Client: The target is the bacterial DUF7662 domain-containing protein, or possibly one domain of it: MTSGGRLQERRSLKYIRLAAYLAKQPSDVTRLSMSFPEFEAILGETLPENARFPSWWRNDPRKMHSRAWLTAGWETEGMVGEGERVDFVRRSDGDI

My starting antibody Fv is: VH: EVKLLESGPGLVAPSESLSITCTISGFSITSYAVSWIRQPPGKGLEWLGVIYGRGRTAFNSLFKSRLSITRDNSKSQVFLEMDSLQTDDTAMYYCAKLQGLIFLDYWGQGTSVTVSS VL: EIVMTQSPKFMSTSIGDRVNITCKATQNVFFLLTWYQQKPGQSPQALIFLILVRHTGVPARFTGSGSGTDFTLTINNVKSEDLADYFCLQTEQLPYTFGSGTKLEIK

Backbone model:
Amino acid sequence: MTSGGRLQERRSLKYIRLAAYLAKQPSDVTRLSMSFPEFEAILGETLPENARFPSWWRNDPRKMHSRAWLTAGWETEGMVGEGERVDFVRRSDGDI
Amino acid sequence: EVKLLESGPGLVAPSESLSITCTISGFSITSYAVSWIRQPPGKGLEWLGVIYGRGRTAFNSLFKSRLSITRDNSKSQVFLEMDSLQTDDTAMYYCAKLQGLIFLDYWGQGTSVTVSS
Amino acid sequence: EIVMTQSPKFMSTSIGDRVNITCKATQNVFFLLTWYQQKPGQSPQALIFLILVRHTGVPARFTGSGSGTDFTLTINNVKSEDLADYFCLQTEQLPYTFGSGTKLEIK
């Protein structure tokens, strides 16, 4: 049984899935490229409307989606390919 | 295959210094942080500090004045130094790989350090 | 620092039982909560990270739940090899802190 914070737990689950996917990448993989459908498959839901804008993909630890990839040890290089792919690089430092 | 192996002095006299080496293979210490943790006999775990991939360190404030963490990238080794040991510093000492900022995914087997006259 | 308090400290159970071990944080640790198993004479091994994600090779009978400050490790269908100490770890802020620990014995 989950304890208190069930609504917060549901809001966090998609970003847990993202963090887990990135954290499980082999140590010799230093770059990833993902399409929006691939990203949505990892999250288990569609991306929000704001994800079409480059600012959503900035490495900002105040945003939960960005915190997920940052805590997993990755950074985005932003949207590429006419705005429907995102490139990630492995961070060299574990700080947020 | 990720492997961490601690090597230390075993027995240390009170007030002396401790030096432990963590020898690493299977990942780059310039890409992943390495933490030090200790476990006194029959007790819980205490996180001591970390060295990040770019070489920055951070320490548990309870031990900060007595600890130093350094490394030799060419040998893939991380070093823990602790000063002014007392009997309550007796513990199993571990190094562990930090996966992102999420968890310690691989641990060494530990090295036992006993502080006794 | 964030204090992680586990309950119970000691539990004796039978093979086949379901066991719940709880971990409570003094501050919100978001999803940065990991469960470890330490069998006698061994170093700790990760069981579950990010509250609920099983680490590689961990049997499905181990599950994690909770959020924020309250977390639970559940062991379904306990087996003799589950004899161990169990503890949580928070990695939300430095210093990282481990839970107080739970010793599980099998009757």

How does it sit?

Consultant: The structures and binding effects I describe are plausible, but all are computed and none is measured. Numbering runs sequentially along each chain. H: and L: mark the antibody's heavy and light chains, and target residues have no prefix.

The light chain covers a helical face, with L:F31, L:L50, L:L52 and L:V53 over a patch formed by I16, A19, A20 and M64, and L:E92 paired with R67. CDR-H3 lies against T71 and A72, while CDR-H2 meets the acidic loop around D93 and D95. Each variant is compared with the best design so far, the reference.

Client: What does H:R56K do?

Consultant: H:R56, in CDR-H2, forms a salt bridge with D95. The mutation is predicted to leave binding about the same. Lysine makes no lasting target contact, so this bridge seems dispensable, and the reference stands.

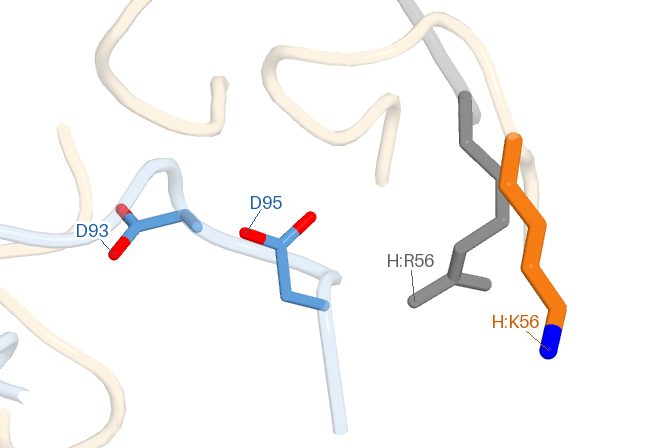
H:R56K near D93 and D95, with the old side chain gray, the new one orange and target residues blue. Dashes in these pictures mark polar contacts in a single prediction; the text follows the consensus of the predictions, so the two can differ.

Client: And H:R54W, in the same loop?

Consultant: H:R54 rests against S92 and D93 and forms a salt bridge with D93. The predicted loss is large. Tryptophan only grazes D93 and the antibody shifts, losing the H:R56 bridge and the backbone hydrogen bond between H:L101 and T71. A bulky ring probably fits poorly against this polar loop.

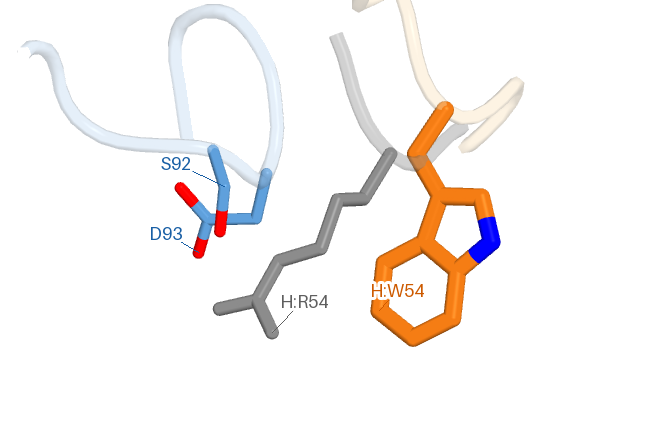
H:R54W beside target S92 and D93.

Client: What about L:F49S with L:L52I?

Consultant: Framework residue L:F49 brushes K24, and L:L52 in CDR-L2 lies against I16. The pair is predicted to weaken binding. Isoleucine still meets I16, but serine loses touch with the target, and H:Y32 loses its hydrogen bond to R90. Removing the ring or changing the branching could each disturb the fit.

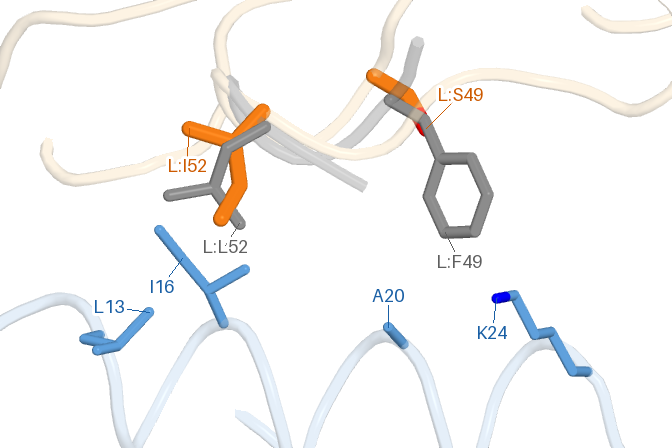
L:L52I and L:F49S with target L13, I16, A20 and K24.

Client: How does L:V53I fare?

Consultant: L:V53, also in CDR-L2, sits against A20. No real change is predicted. Isoleucine reaches I16 as well, while the bond from H:Y32 to R90 disappears. There seems to be room for the extra carbon, but no net reward.

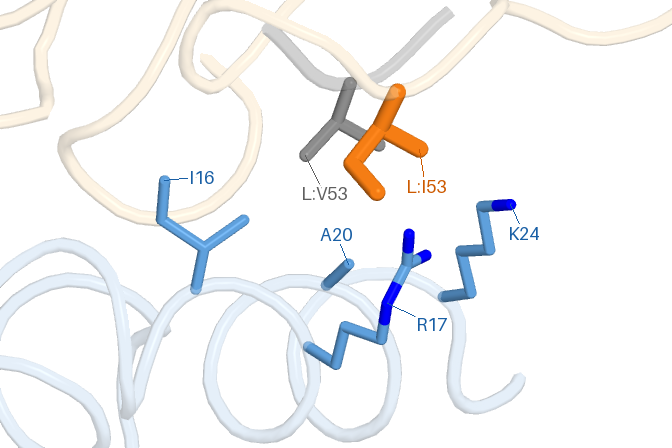
L:V53I among target I16, R17, A20 and K24.

Client: What happens with L:N28H?

Consultant: L:N28, in CDR-L1, skims Q8. The predicted effect is neutral. Histidine hydrogen-bonds to Q8, but a bond at the edge of an interface may do little more than replace one to water.

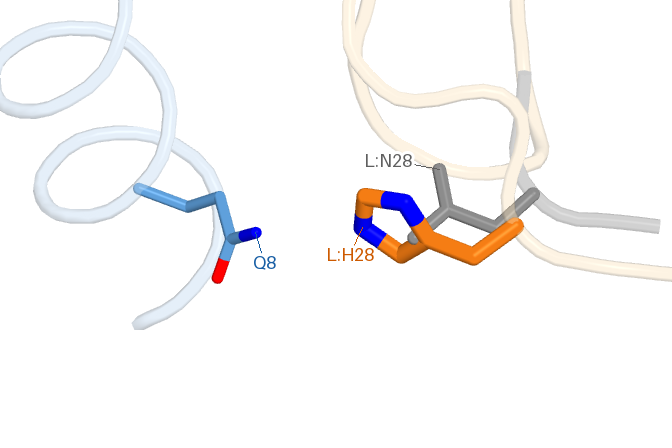
L:N28H next to target Q8.

Client: Suppose we combine H:S31N and H:Y52F.

Consultant: H:S31 in CDR-H1 is in slight contact with R91, and H:Y52 in CDR-H2 leans on G94. This variant is expected to be a stronger binder and becomes the reference. Asparagine lightly touches R91, S92 and D93, and phenylalanine settles against D95. The pair may follow the target loop more closely, though neither mutation can be credited alone.

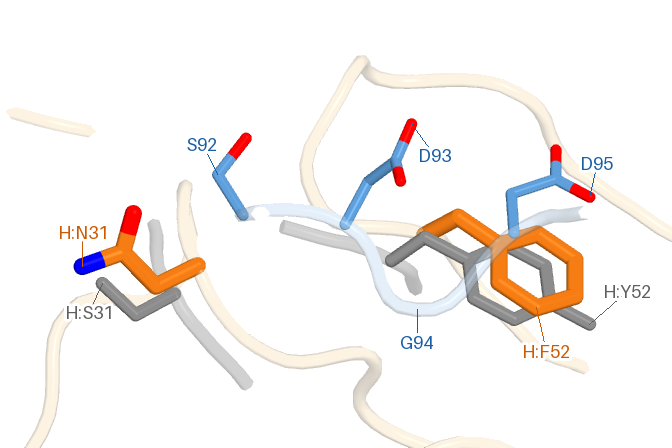
H:Y52F and H:S31N along target S92, D93, G94 and D95.

Client: What of H:R54K together with L:F49Y?

Consultant: In this reference, H:R54 pairs with D93 but lies near the like-charged R91, and L:F49 rests on A20. Predicted binding is about level, so neither is kept. Lysine only brushes S92 and D93, and tyrosine brushes K24. Losing the D93 bridge seems tolerable here, which suggests that tryptophan's trouble is more its shape than its missing charge.

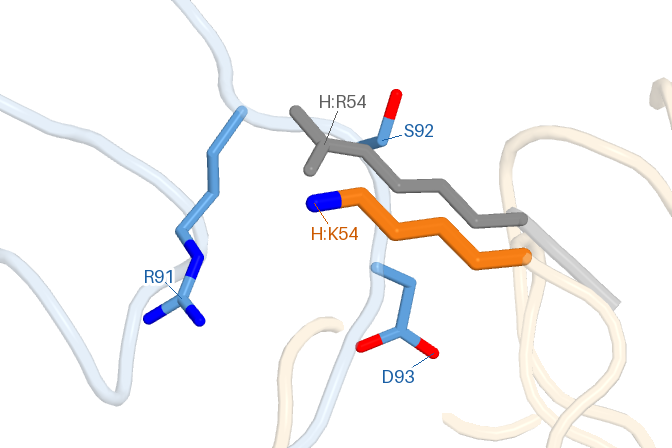
H:R54K near target R91, S92 and D93.

Client: And L:L52D?

Consultant: That replaces the leucine lying against I16, and the predicted effect is negative. Aspartate makes only glancing contact with L13 and I16, although L:L50 now reaches I16. A short, charged side chain is probably a poor cover for this nonpolar patch.

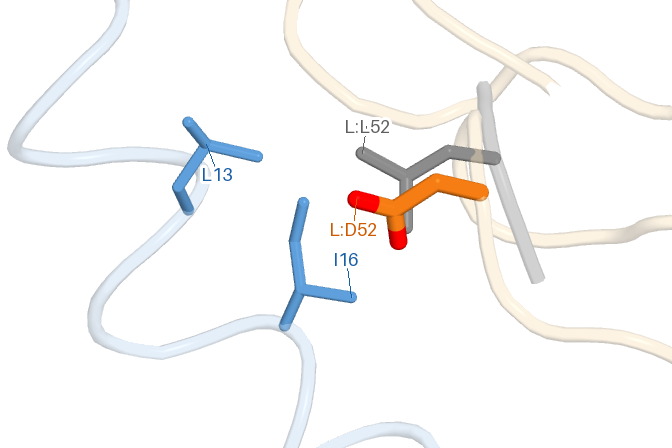
L:L52D facing target L13 and I16.

Client: How about L:F30L with L:L32F?

Consultant: Both are in CDR-L1, with L:F30 against M64 and L:L32 against T71. The variant is expected to bind much like the reference. Both contacts survive, and the new ring also reaches R67. These positions appear to accept an exchange of hydrophobic side chains.

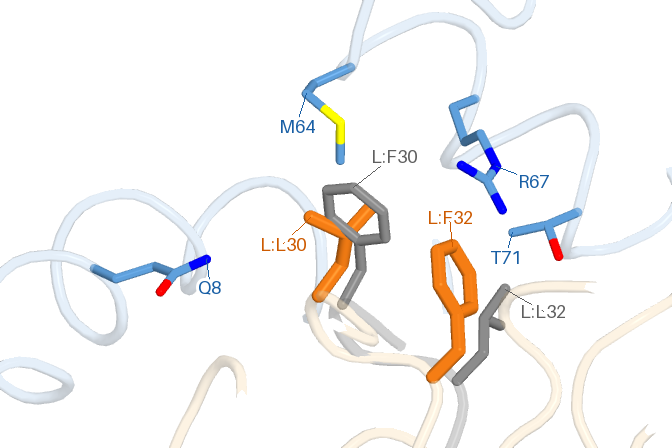
L:F30L and L:L32F with target Q8, M64, R67 and T71.

Client: What does H:L101R do?

Consultant: H:L101, in CDR-H3, shares a backbone hydrogen bond with T71 and rests against G94 and I96. The mutation is predicted to strengthen binding and joins the reference. Arginine keeps those contacts and also lies against T71, despite bringing its charge near R67. A long side chain with a polar tip may suit this junction of helix and loop.

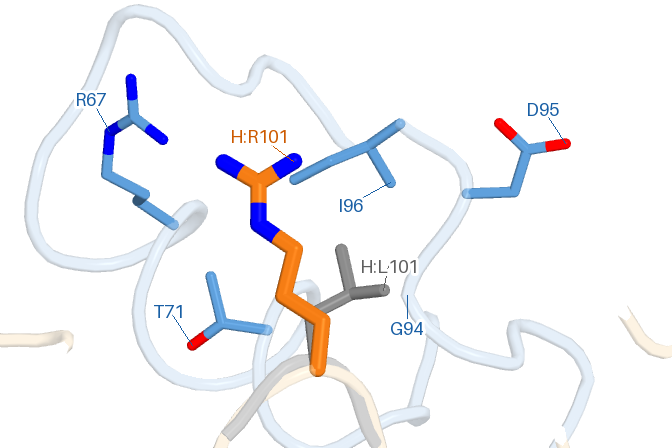
H:L101R among target R67, T71, G94, D95 and I96.

Client: What about L:F31V?

Consultant: This CDR-L1 ring now nestles among Y15, I16, M64 and A68. Little change is predicted. Valine touches S12 and I16, and H:Q99 trades its hydrogen bond to A23 for bonds to A72 and R90. That rearrangement might offset the missing ring, but the contacts don't settle it.

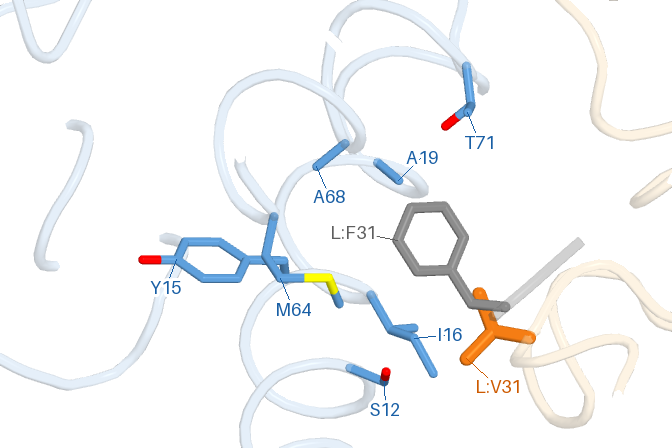
L:F31V with target S12, Y15, I16, A19, M64, A68 and T71.

Client: And H:F52Y with H:R101Q?

Consultant: H:F52 lies along D93 and D95, while H:R101 meets T71, G94 and I96. The predicted result is a tie, and the reference stays. Tyrosine adds contact with G94. Glutamine gives up G94 and I96 but keeps both the backbone bond and the close fit with T71. Unless the mutations offset each other, neither phenylalanine at H:52 nor a charge at H:101 is essential.

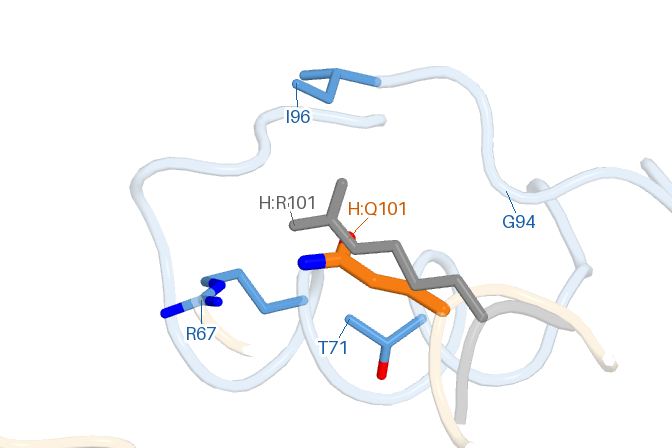
H:R101Q with target R67, T71, G94 and I96.

Client: What comes of L:F30D?

Consultant: It replaces the ring resting on M64, and binding is predicted to hold steady. Aspartate forms a salt bridge with R67, but neighboring L:F31 loses contact with Y15, M64 and A68. The new charge pair may simply balance the lost packing.

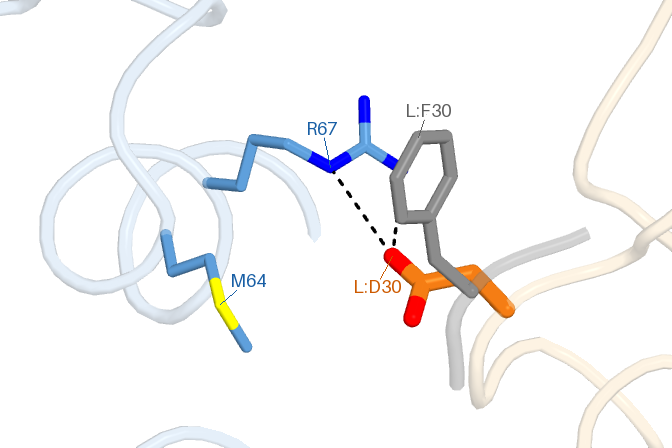
L:F30D near target M64 and R67.

Client: How does H:I102L turn out?

Consultant: H:I102, in CDR-H3, sits against T71 and A72. There is a predicted gain, making this the reference. Leucine touches the same residues, but CDR-H1 engages differently: H:N31 makes a backbone hydrogen bond with D93, and H:Y32 switches its bond from R90 to S92. Moving the side chain's branch point may let the heavy chain seat better against the target loop.

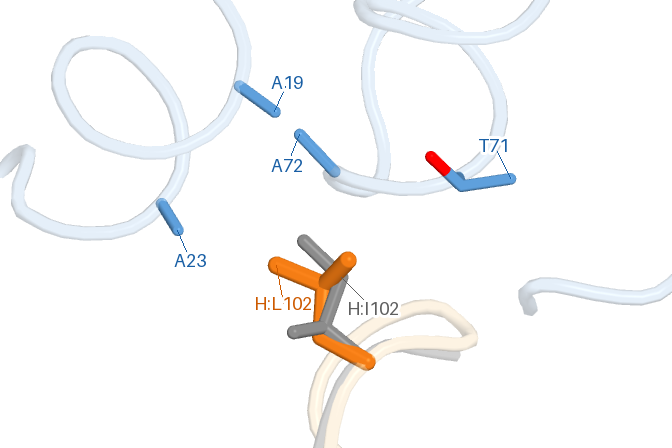
H:I102L with target A19, A23, T71 and A72.

Client: And L:F30V?

Consultant: The phenylalanine still rests on M64. The predicted effect is negligible. Valine keeps that contact, which fits the earlier signs that this position doesn't need a ring.

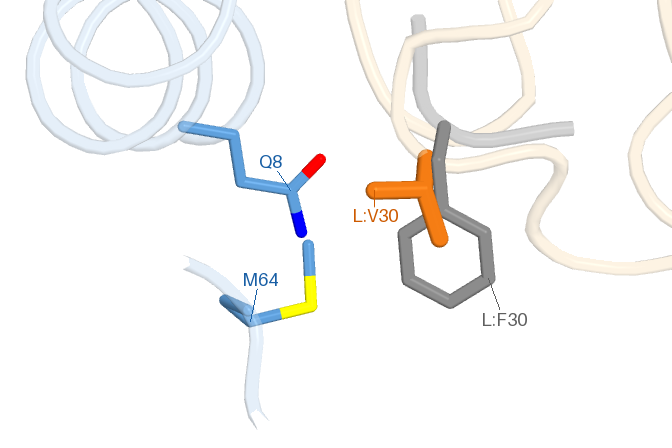
L:F30V near target Q8 and M64.

Client: What about L:F49G with L:E92S?

Consultant: L:F49 grazes A23 and K24, and L:E92 in CDR-L3 forms a salt bridge with R67. This is expected to be a weaker binder. Neither replacement holds a target contact, and H:Y32 loses its bond to S92. The missing bridge could be responsible, but so could the missing ring, since L:F49S is also part of a predicted loss.

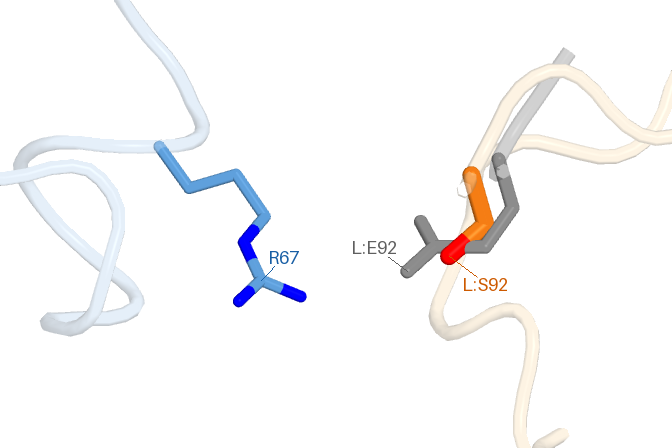
L:E92S opposite target R67.

Client: What does H:A33R do?

Consultant: H:A33, in CDR-H1, has no stable contact with the target. The mutation is predicted to weaken binding sharply. Arginine hydrogen-bonds to the backbone of I96, but the antibody moves, and H:N31 and H:Y32 lose their bonds to D93 and S92. There is probably too little room for so long a side chain.

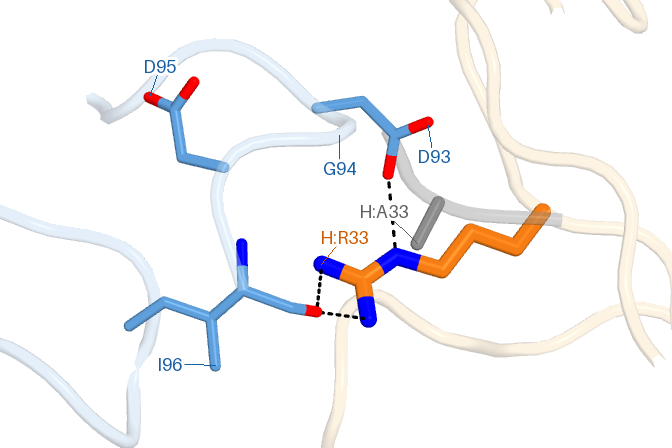
H:A33R beside target D93, G94, D95 and I96.

Client: And H:G53P with L:N28S?

Consultant: The backbone of H:G53, in CDR-H2, hydrogen-bonds to D93, and L:N28 lightly touches Q8. The predicted effect is strongly negative. Proline lies against D93 without that bond, serine loses Q8, and the CDR-H1 bonds to S92 and D93 disappear. Proline is the likelier cause, as it stiffens the loop and has no backbone NH to donate, but the pairing leaves that unproven.

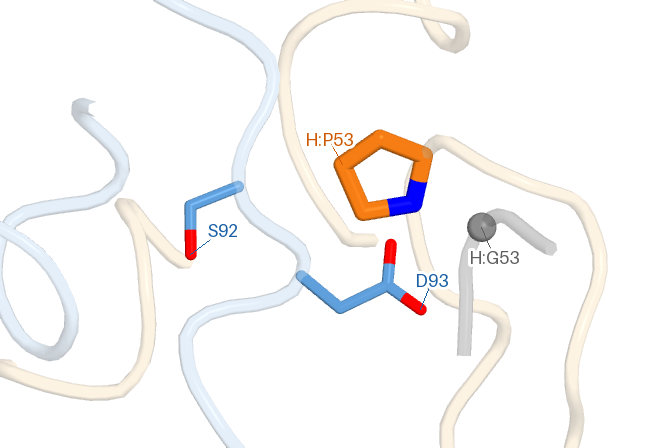
H:G53P next to target S92 and D93.

Client: Which design comes out best overall?

Consultant: The one carrying H:S31N, H:Y52F, H:L101R and H:I102L, with the light chain unchanged. Its interface is modelled with confidence, and it is expected to be a much stronger binder than the start. Its sequence is: VH: EVKLLESGPGLVAPSESLSITCTISGFSITNYAVSWIRQPPGKGLEWLGVIFGRGRTAFNSLFKSRLSITRDNSKSQVFLEMDSLQTDDTAMYYCAKLQGRLFLDYWGQGTSVTVSS VL: EIVMTQSPKFMSTSIGDRVNITCKATQNVFFLLTWYQQKPGQSPQALIFLILVRHTGVPARFTGSGSGTDFTLTINNVKSEDLADYFCLQTEQLPYTFGSGTKLEIK

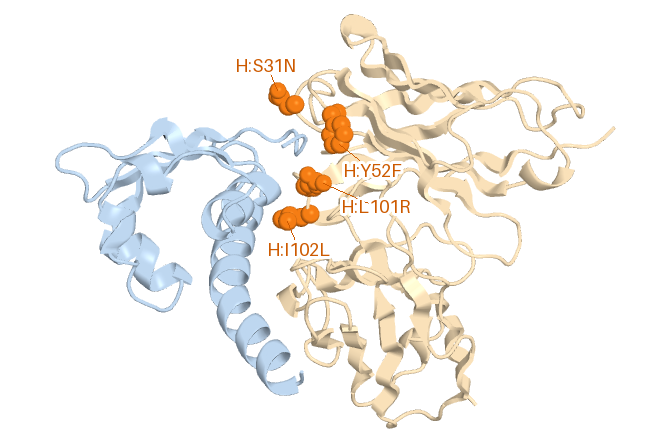
The whole final complex, with the target pale blue, the antibody pale orange and side chains that differ from the start as orange spheres.

Client: So what does this target want from a binder?

Consultant: The predictions favor a close heavy-chain fit around T71, A72 and the loop from S92 to I96. That means leucine at H:102 and a long polar side chain, such as arginine, at H:101, with its backbone bonded to T71. Along the loop they favor H:N31 and H:Y32 as hydrogen-bond partners, an aromatic ring at H:52, a small residue at H:33 and probably glycine at H:53.

On the helical face, they favor hydrophobic cover for I16, A19 and A20 from L:50, L:52 and L:53, particularly leucine at L:52. Keeping a ring at L:49 and glutamate at L:92 is prudent, though the evidence comes from paired mutations. L:30 and L:31 look more forgiving.

Avoid bulk at H:33 or H:54, proline at H:53 and an acidic residue facing I16. An added salt bridge or hydrogen bond is no guarantee of a predicted gain, and the largest predicted losses all come with broken hydrogen bonds between the heavy chain and the target.